# Mutations in a minibinder against a bacterial DUF6129 domain-containing protein

A tryptophan on a β-strand is the most distinctive residue of this site on a bacterial DUF6129 domain-containing protein. Around it lie hydrophobic side chains, a histidine and a charged loop.

Target sequence: MTDMAISLEQVENLTGMLVALPSGENPVPAVRAGFPELSVSRCSADDMRDEAPFRCVGDYDVFLVDTSSHCWRIIDEPAVATGVILAARS

Starting 92-residue minibinder: SEYILFRNPGDKPGERVYVAVSADEAKSPEDHIRLVVEYALRGGVSPRVIRENMREVLRKFKRIYGGLSEEDLERLRRIGEEVIREYEERLQ

In silico complex, binder last:
């Protein structure tokens, strides 16, 4: 497990940030600023339609990913997550 | 966005990979399609699945790079196919 992995507390802080953002604002810059060690991507919820999110908050489904390669895999354990996908529901 | 993610339908749910290429990593549309295909192959996406999804991949490129003609898209498709064929030859 690397020091770059996240804790459950950090996931809660990230989701709180998403809830606090003004409607329509791109969350990626804010999340990057608060979590500079995470790889962050934004996509549409339709791109992730068959996957189970780790959290659903505000307008977003949040997925934890292993970004050790350019082929990101969805995981369900914060301690091994090195990135997040933020899937916008509209 | 900072990463371009491609879902590869046709694989089982939960076993999909999402190919991530940063916008700063790709120097041109040609370089970008080459990287997408190469990373997908390295990640275990089969040539068949990549070929099946190429139309959707190119549709995303058209949105990303505005101004791509149909001739440009066909050229990008051929580049992607060349990467696949080179990979398949190395398996010989």
């Amino acid at each position: 497990m690397t020091d770059m992995a996240i804790s459950l507390e950090q996931v809660e802080n990230l989701t709180g940030m998403l809830v606090a953002l003004p409607s329509g604002e791109n969350p990626v810059p804010a999340v990057r600023a608060g979590f500079p060690e995470l790889s962050v991507s934004r996509c549409s919820a339709d791109d992730m339609r068959d996957e189970a999110p780790f959290r659903c908050v505000g307008d977003y489904d949040v997925f934890l990913v292993d970004t050790s390669s350019h082929c990101w895999r969805i995981i369900d354990e914060p301690a091994v997550a090195t990135g997040v996908i933020l899937a916008a529901r509209s | 966005s900072e990463y371009i993610l491609f879902r590869n339908p046709g694989d089982k749910p939960g076993e999909r990979v999402y190919v991530a290429v940063s916008a700063d990593e790709a120097k041109s549309p040609e370089d970008h399609i080459r990287l997408v295909v190469e990373y997908a192959l390295r990640g275990g996406v089969s040539p068949r699945v990549i070929r099946e999804n190429m139309r959707e991949v190119l549709r995303k490129f058209k949105r990303i790079y505005g101004g791509l003609s149909e001739e440009d898209l066909e050229r990008l498709r051929r580049i992607g196919e060349e990467v696949i064929r080179e990979y398949e030859e190395r398996l010989q």

Initially, binder Tyr3 and Ala20 rested against that tryptophan, Trp72, and the binder's second strand paired with the target backbone. All structures and binding effects described here, however plausible, were computed rather than measured. Each design was compared with its parent sequence, the best design up to that point.

## Y18E+V19L

Y18E+V19L was predicted to impair binding severely. In the second strand, binder Tyr18 had packed against target Met48, Glu51 and Ile74 and hydrogen-bonded to Glu51, while Val19 grazed target His70 and Cys71. The mutant could not be placed reliably. A carboxylate beside Glu51 may have been repelled, although the mutations were not separated.

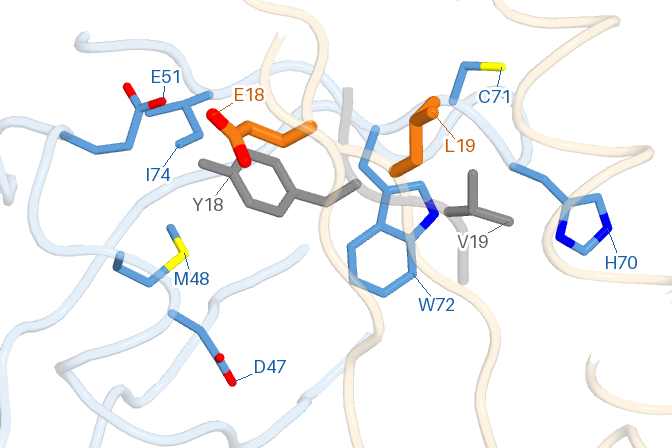
Y18E+V19L, with old side chains in gray, new ones in orange and target residues, including Met48, Glu51 and Trp72, in blue. These views use one predicted model apiece and draw its polar contacts as dashes; the text goes by what most predictions agree on, which may be fewer bonds.

## E2W

E2W left predicted binding essentially unchanged and was not kept. Neither glutamate nor tryptophan at this binder loop position made lasting contact with the target.

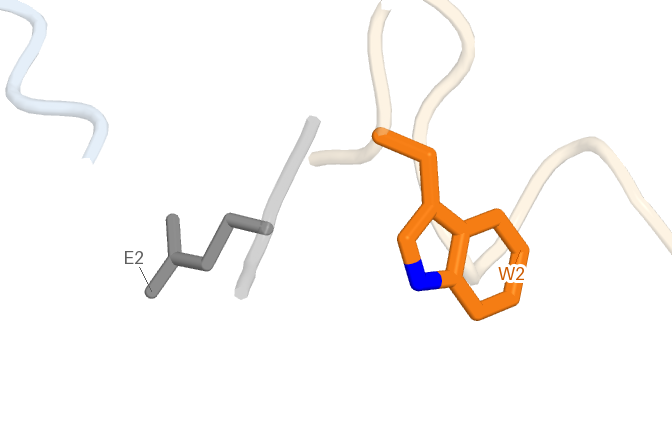
E2W, with the old binder laid onto the new pose and no target residue close enough to draw.

## R42K+V49R

R42K+V49R outperformed the parent sequence in silico and replaced it. Neither binder position, in the first and second helices respectively, steadily touched the target before or after. Binder Glu56, however, gained a salt bridge to target Arg49, suggesting an indirect benefit.

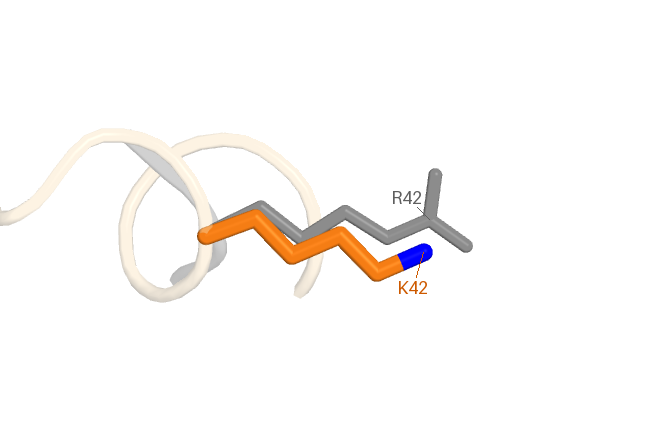
R42K, with no target residue near enough to draw.

## G43L

G43L was far less likely to bind, by the model. In the first helix, the backbone of binder Gly43 had hydrogen-bonded to target Arg73; with leucine, no dependable binding arrangement emerged. So close a backbone approach may leave no room for a bulky side chain.

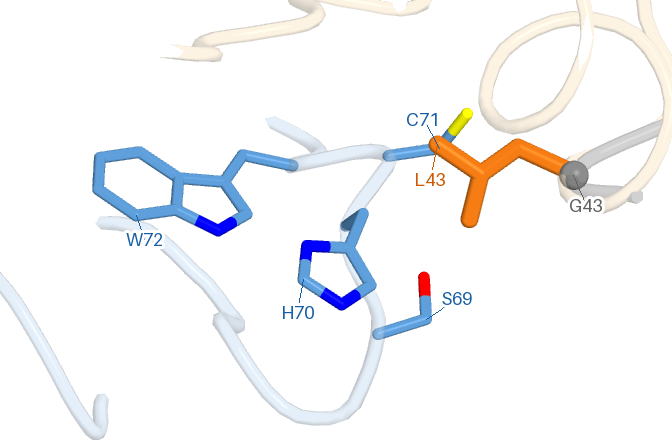
G43L laid onto the earlier design's pose, beside target Ser69, His70, Cys71 and Trp72.

## Y18L+Y39K

Y18L+Y39K came out behind in the prediction. Binder Leu18 retained packing against target Met48 and Ile74 but could not hydrogen-bond to Glu51. In the first helix, Lys39 only brushed target His70, against which Tyr39 had packed. Binder Lys42 now leaned on His70, but Ala20 lost its hydrogen bonding there. Either mutation could have contributed.

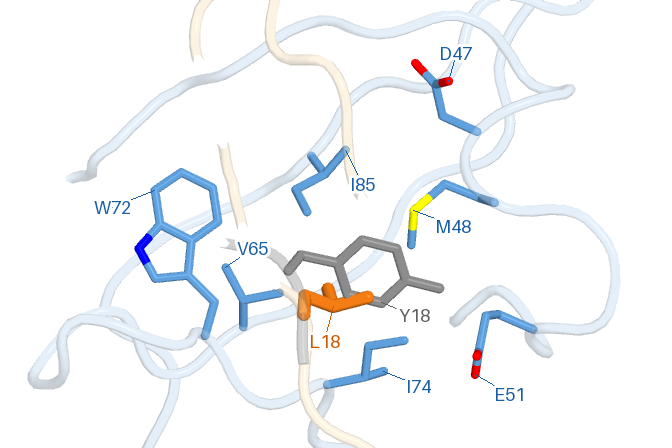
Y18L among target Met48, Glu51, Trp72 and Ile74.

## Y18N

Y18N was predicted to diminish binding. Binder Asn18 kept the backbone pairing with target Trp72 and added contacts to it, but lost tyrosine's contacts with Met48, Glu51 and Ile74. Salt bridges to target Arg49 and Asp50 also disappeared. The short amide probably could not cover this partly hydrophobic patch.

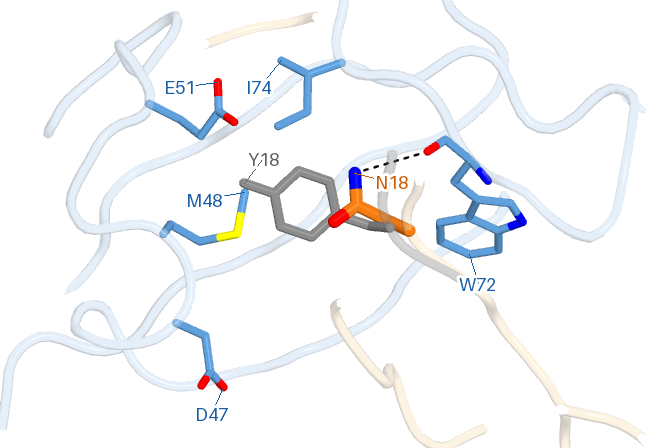
Y18N near target Met48, Glu51, Trp72 and Ile74.

## K42E+V45I

K42E+V45I was predicted to boost binding greatly and became the parent sequence. Previously without steady contacts, these binder helix and loop positions now lightly touched target His70 and Cys71, respectively. Binder Tyr3 and Arg7 gained hydrogen bonds to target Ser41 and Arg49, while Ala20 lost some hydrogen bonding to His70. Such light touches hardly explain the gain, which may reflect a subtle reseating of the binder.

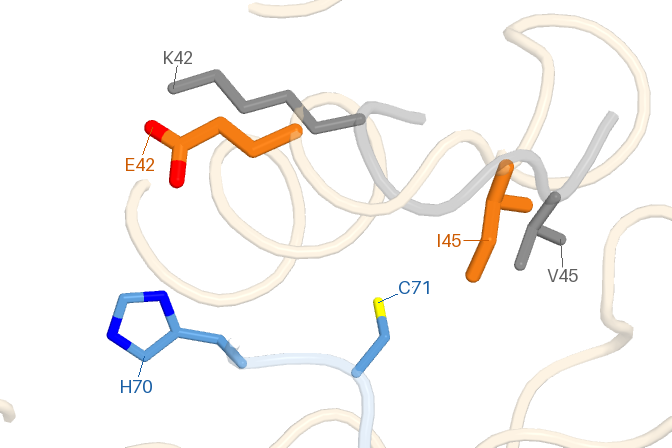
K42E+V45I beside target His70 and Cys71.

## E2S+E15N

E2S+E15N underperformed badly in silico. Both positions lie in binder loops. Glu15 had formed a salt bridge with target Arg73, which neutral Asn15 scarcely reached. Glu2 had skimmed target Val28 and Arg32, and Ser2 skimmed only Arg32. Lost charge pairing is a plausible cause, though neither mutation was tested alone.

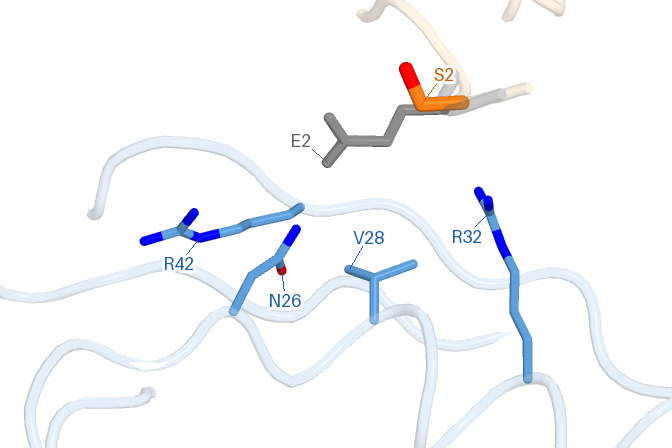
E2S near target Asn26, Val28, Arg32 and Arg42.

## Y18H+E42D

With Y18H+E42D, the design came out far behind in the prediction. Binder His18 still packed against target Met48 and Ile74 but lacked tyrosine's hydrogen bond to Glu51, and Asp42 lost glutamate's faint contact with target His70. Both replacements may have been too short.

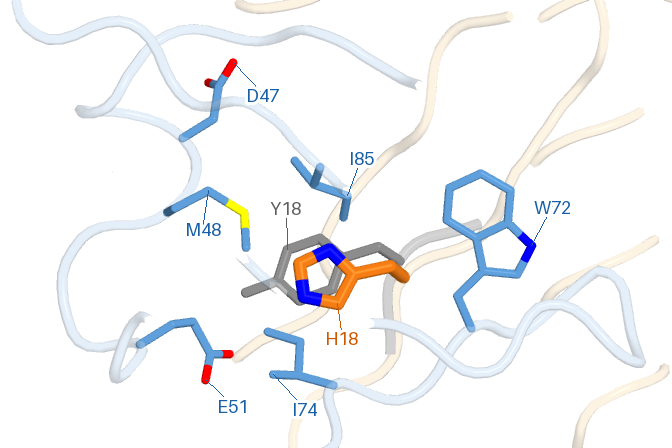
Y18H among target Met48, Glu51, Trp72 and Ile74.

## A23E

A23E came out ahead in the prediction and was carried forward. This binder loop position had no persistent target contact with either side chain. Binder Arg16 gained packing against target Glu51, but that also happened with E2W, so the contacts leave the improvement unexplained.

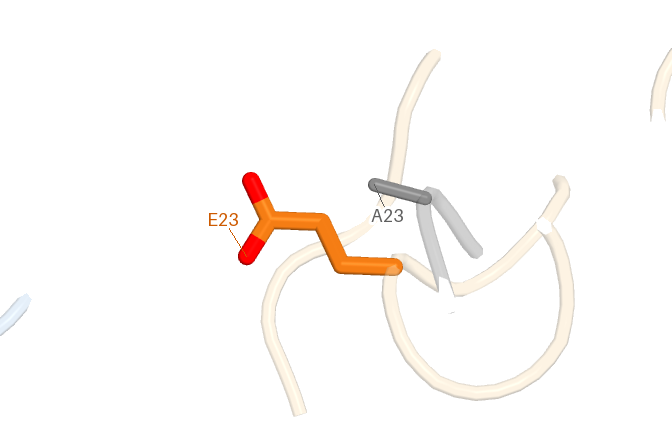
A23E, with no target residue within drawing distance.

## E42P

E42P was predicted to diminish binding sharply. The light contact between binder Glu42 and target His70 vanished, as did binder Arg16's packing against target Glu51. Proline lacks a backbone amide hydrogen and may have distorted the first helix next to Gly43.

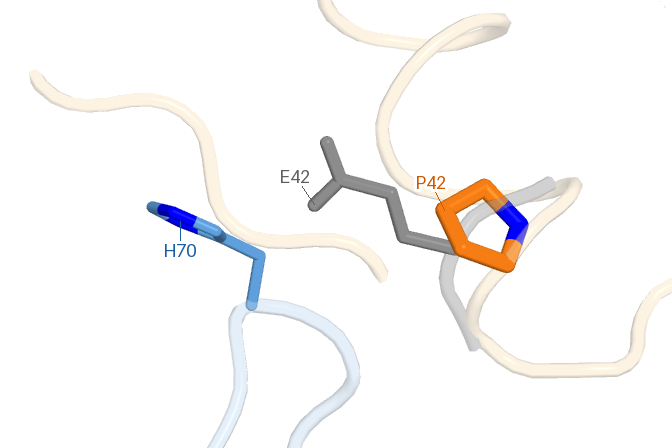
E42P beside target His70.

## R7L+R16M

By the model, R7L+R16M made binding much less likely. In the first strand, binder Arg7 had formed a salt bridge with target Asp50 and hydrogen-bonded to the backbone of Asp47 and Arg49; Leu7 merely packed against Asp47. In the following binder loop, Met16 gave up arginine's salt bridge to target Glu51. Nonpolar side chains apparently suited this acidic stretch poorly.

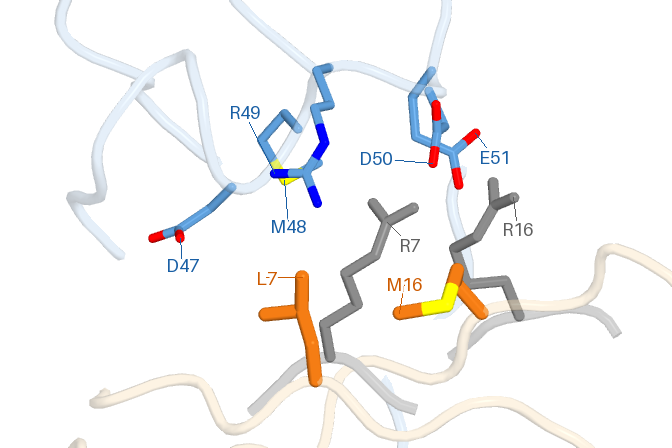
R7L+R16M facing target Asp47, Met48, Arg49, Asp50 and Glu51.

## Y39L

Y39L underperformed by a wide margin in silico. Leucine packed against target His70 as tyrosine had, yet binder Tyr3 lost contacts with target Ser39, Val40 and Ser41. An aromatic ring against the histidine may help orient the whole binder.

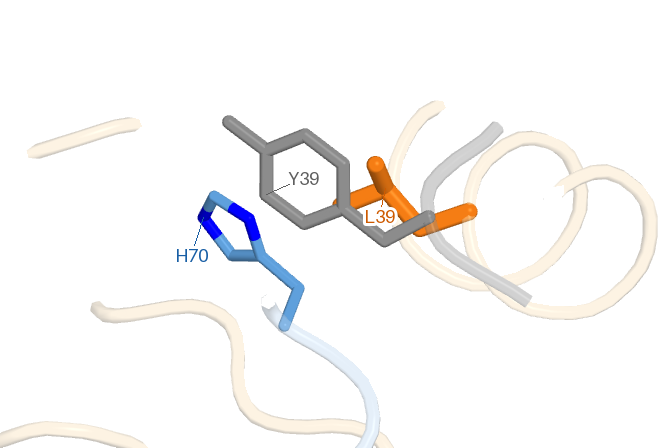
Y39L beside target His70.

## R7Q+V19M

R7Q+V19M was predicted to impair binding strongly. Binder Met19 packed against target Cys71, which valine had only grazed, but Gln7 lost arginine's salt bridge to target Asp50 and its hydrogen bonds to the nearby backbone. The added packing apparently did not compensate.

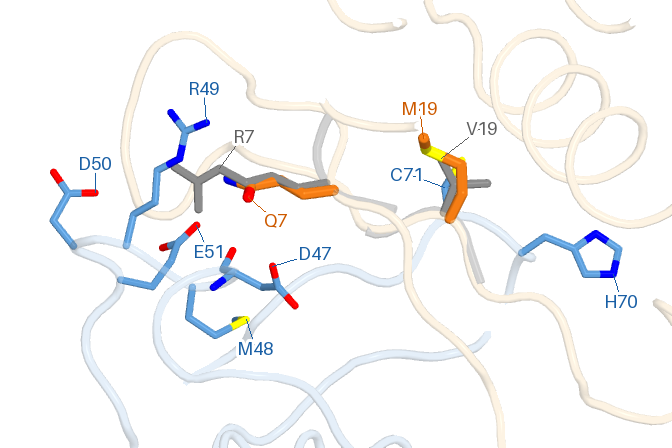
R7Q+V19M near target Asp47, Arg49, Asp50, His70 and Cys71.

## R7H

R7H was less likely to bind than the parent sequence, by the model. Arginine's polar network gave way to a glancing contact with target Asp47, and binder Glu56 lost its salt bridge to target Arg49. Histidine, shorter and mostly uncharged, probably lacked the necessary reach and charge.

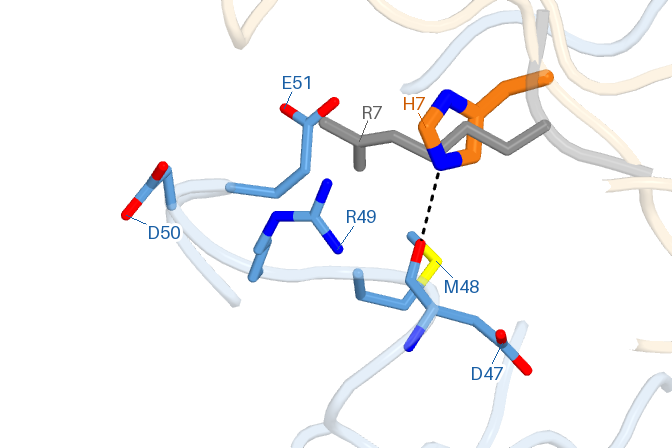
R7H facing target Asp47, Arg49 and Asp50.

## E2W+R7W

In the prediction, E2W+R7W came out far behind. Binder Glu2 had packed against target Val28, whereas Trp2 only brushed Ser41. Binder Trp7 kept none of arginine's contacts. Because E2W alone had been neutral in an earlier parent sequence, R7W seemed the likelier cause.

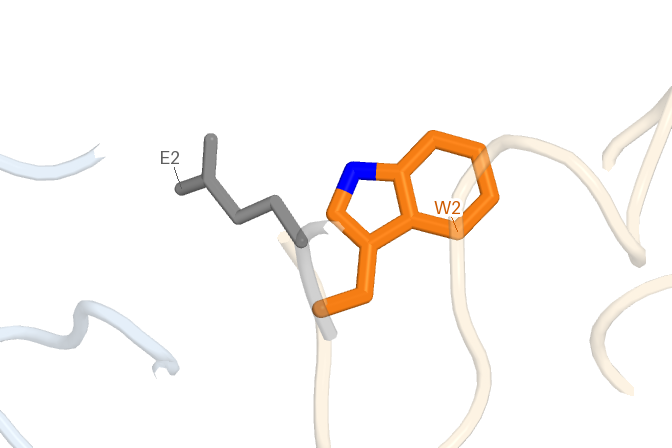
E2W, with the old binder superposed on the new pose and no target residue near enough to show.

## Y18L

Y18L alone underperformed heavily in silico. Binder Leu18 preserved hydrophobic packing and backbone pairing with target Trp72 but lost the hydrogen bond to Glu51, while binder Tyr3 lost its pairing with target Val40. Hydrophobic contact alone appeared insufficient here.

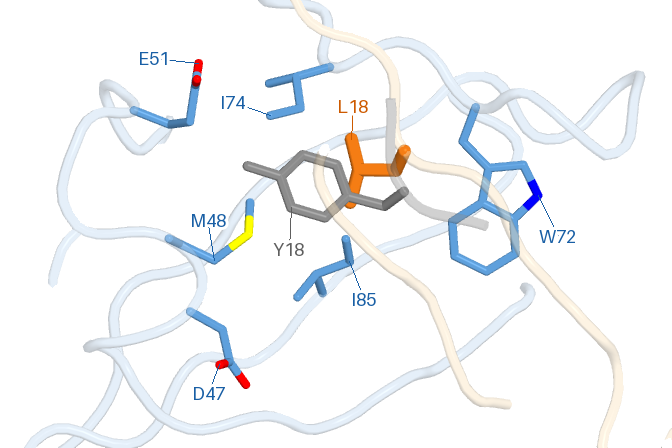
Y18L surrounded by target Met48, Glu51, Trp72, Ile74 and Ile85.

## Final design

The best design arose with A23E and carried A23E+R42E+V45I+V49R relative to the start, which it far outperformed in silico. Its interface was predicted with confidence.

Final sequence: SEYILFRNPGDKPGERVYVAVSEDEAKSPEDHIRLVVEYALEGGISPRRIRENMREVLRKFKRIYGGLSEEDLERLRRIGEEVIREYEERLQ

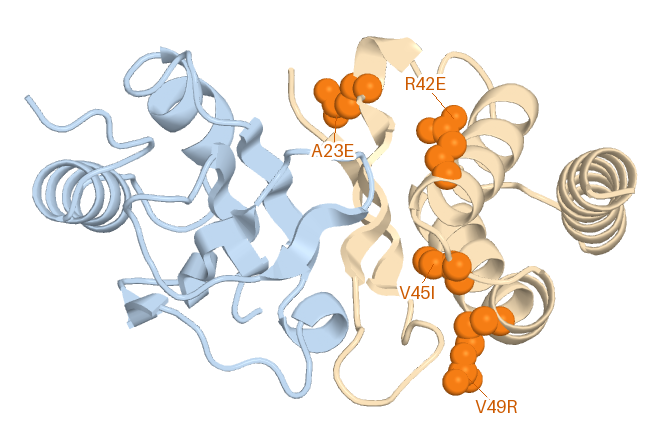
The final complex, with the target in pale blue, the binder in pale orange and side chains that differ from the start as orange spheres.

## What the target wants from a binder

The predictions favored backbone pairing of binder Tyr3, Tyr18 and Ala20 with target Val40, Trp72 and His70, respectively, with binder Tyr3, Leu5 and Ala20 packed around Trp72. Tyrosine was preferred at binder position 18, probably because it both covers target Met48 and Ile74 and hydrogen-bonds to Glu51. It was also preferred at position 39, against target His70.

The target's charged stretch favored complementary partners: binder Arg7 for Asp50, Arg16 for Glu51, Lys60 and Arg63 for Asp47, and Glu56 for Arg49. Predicted gains came from the periphery, chiefly binder Glu42 together with Ile45. The predictions argued for leaving the core intact and against replacing binder Arg7, Tyr18 or Tyr39, adding bulk at Gly43, or placing proline at position 42.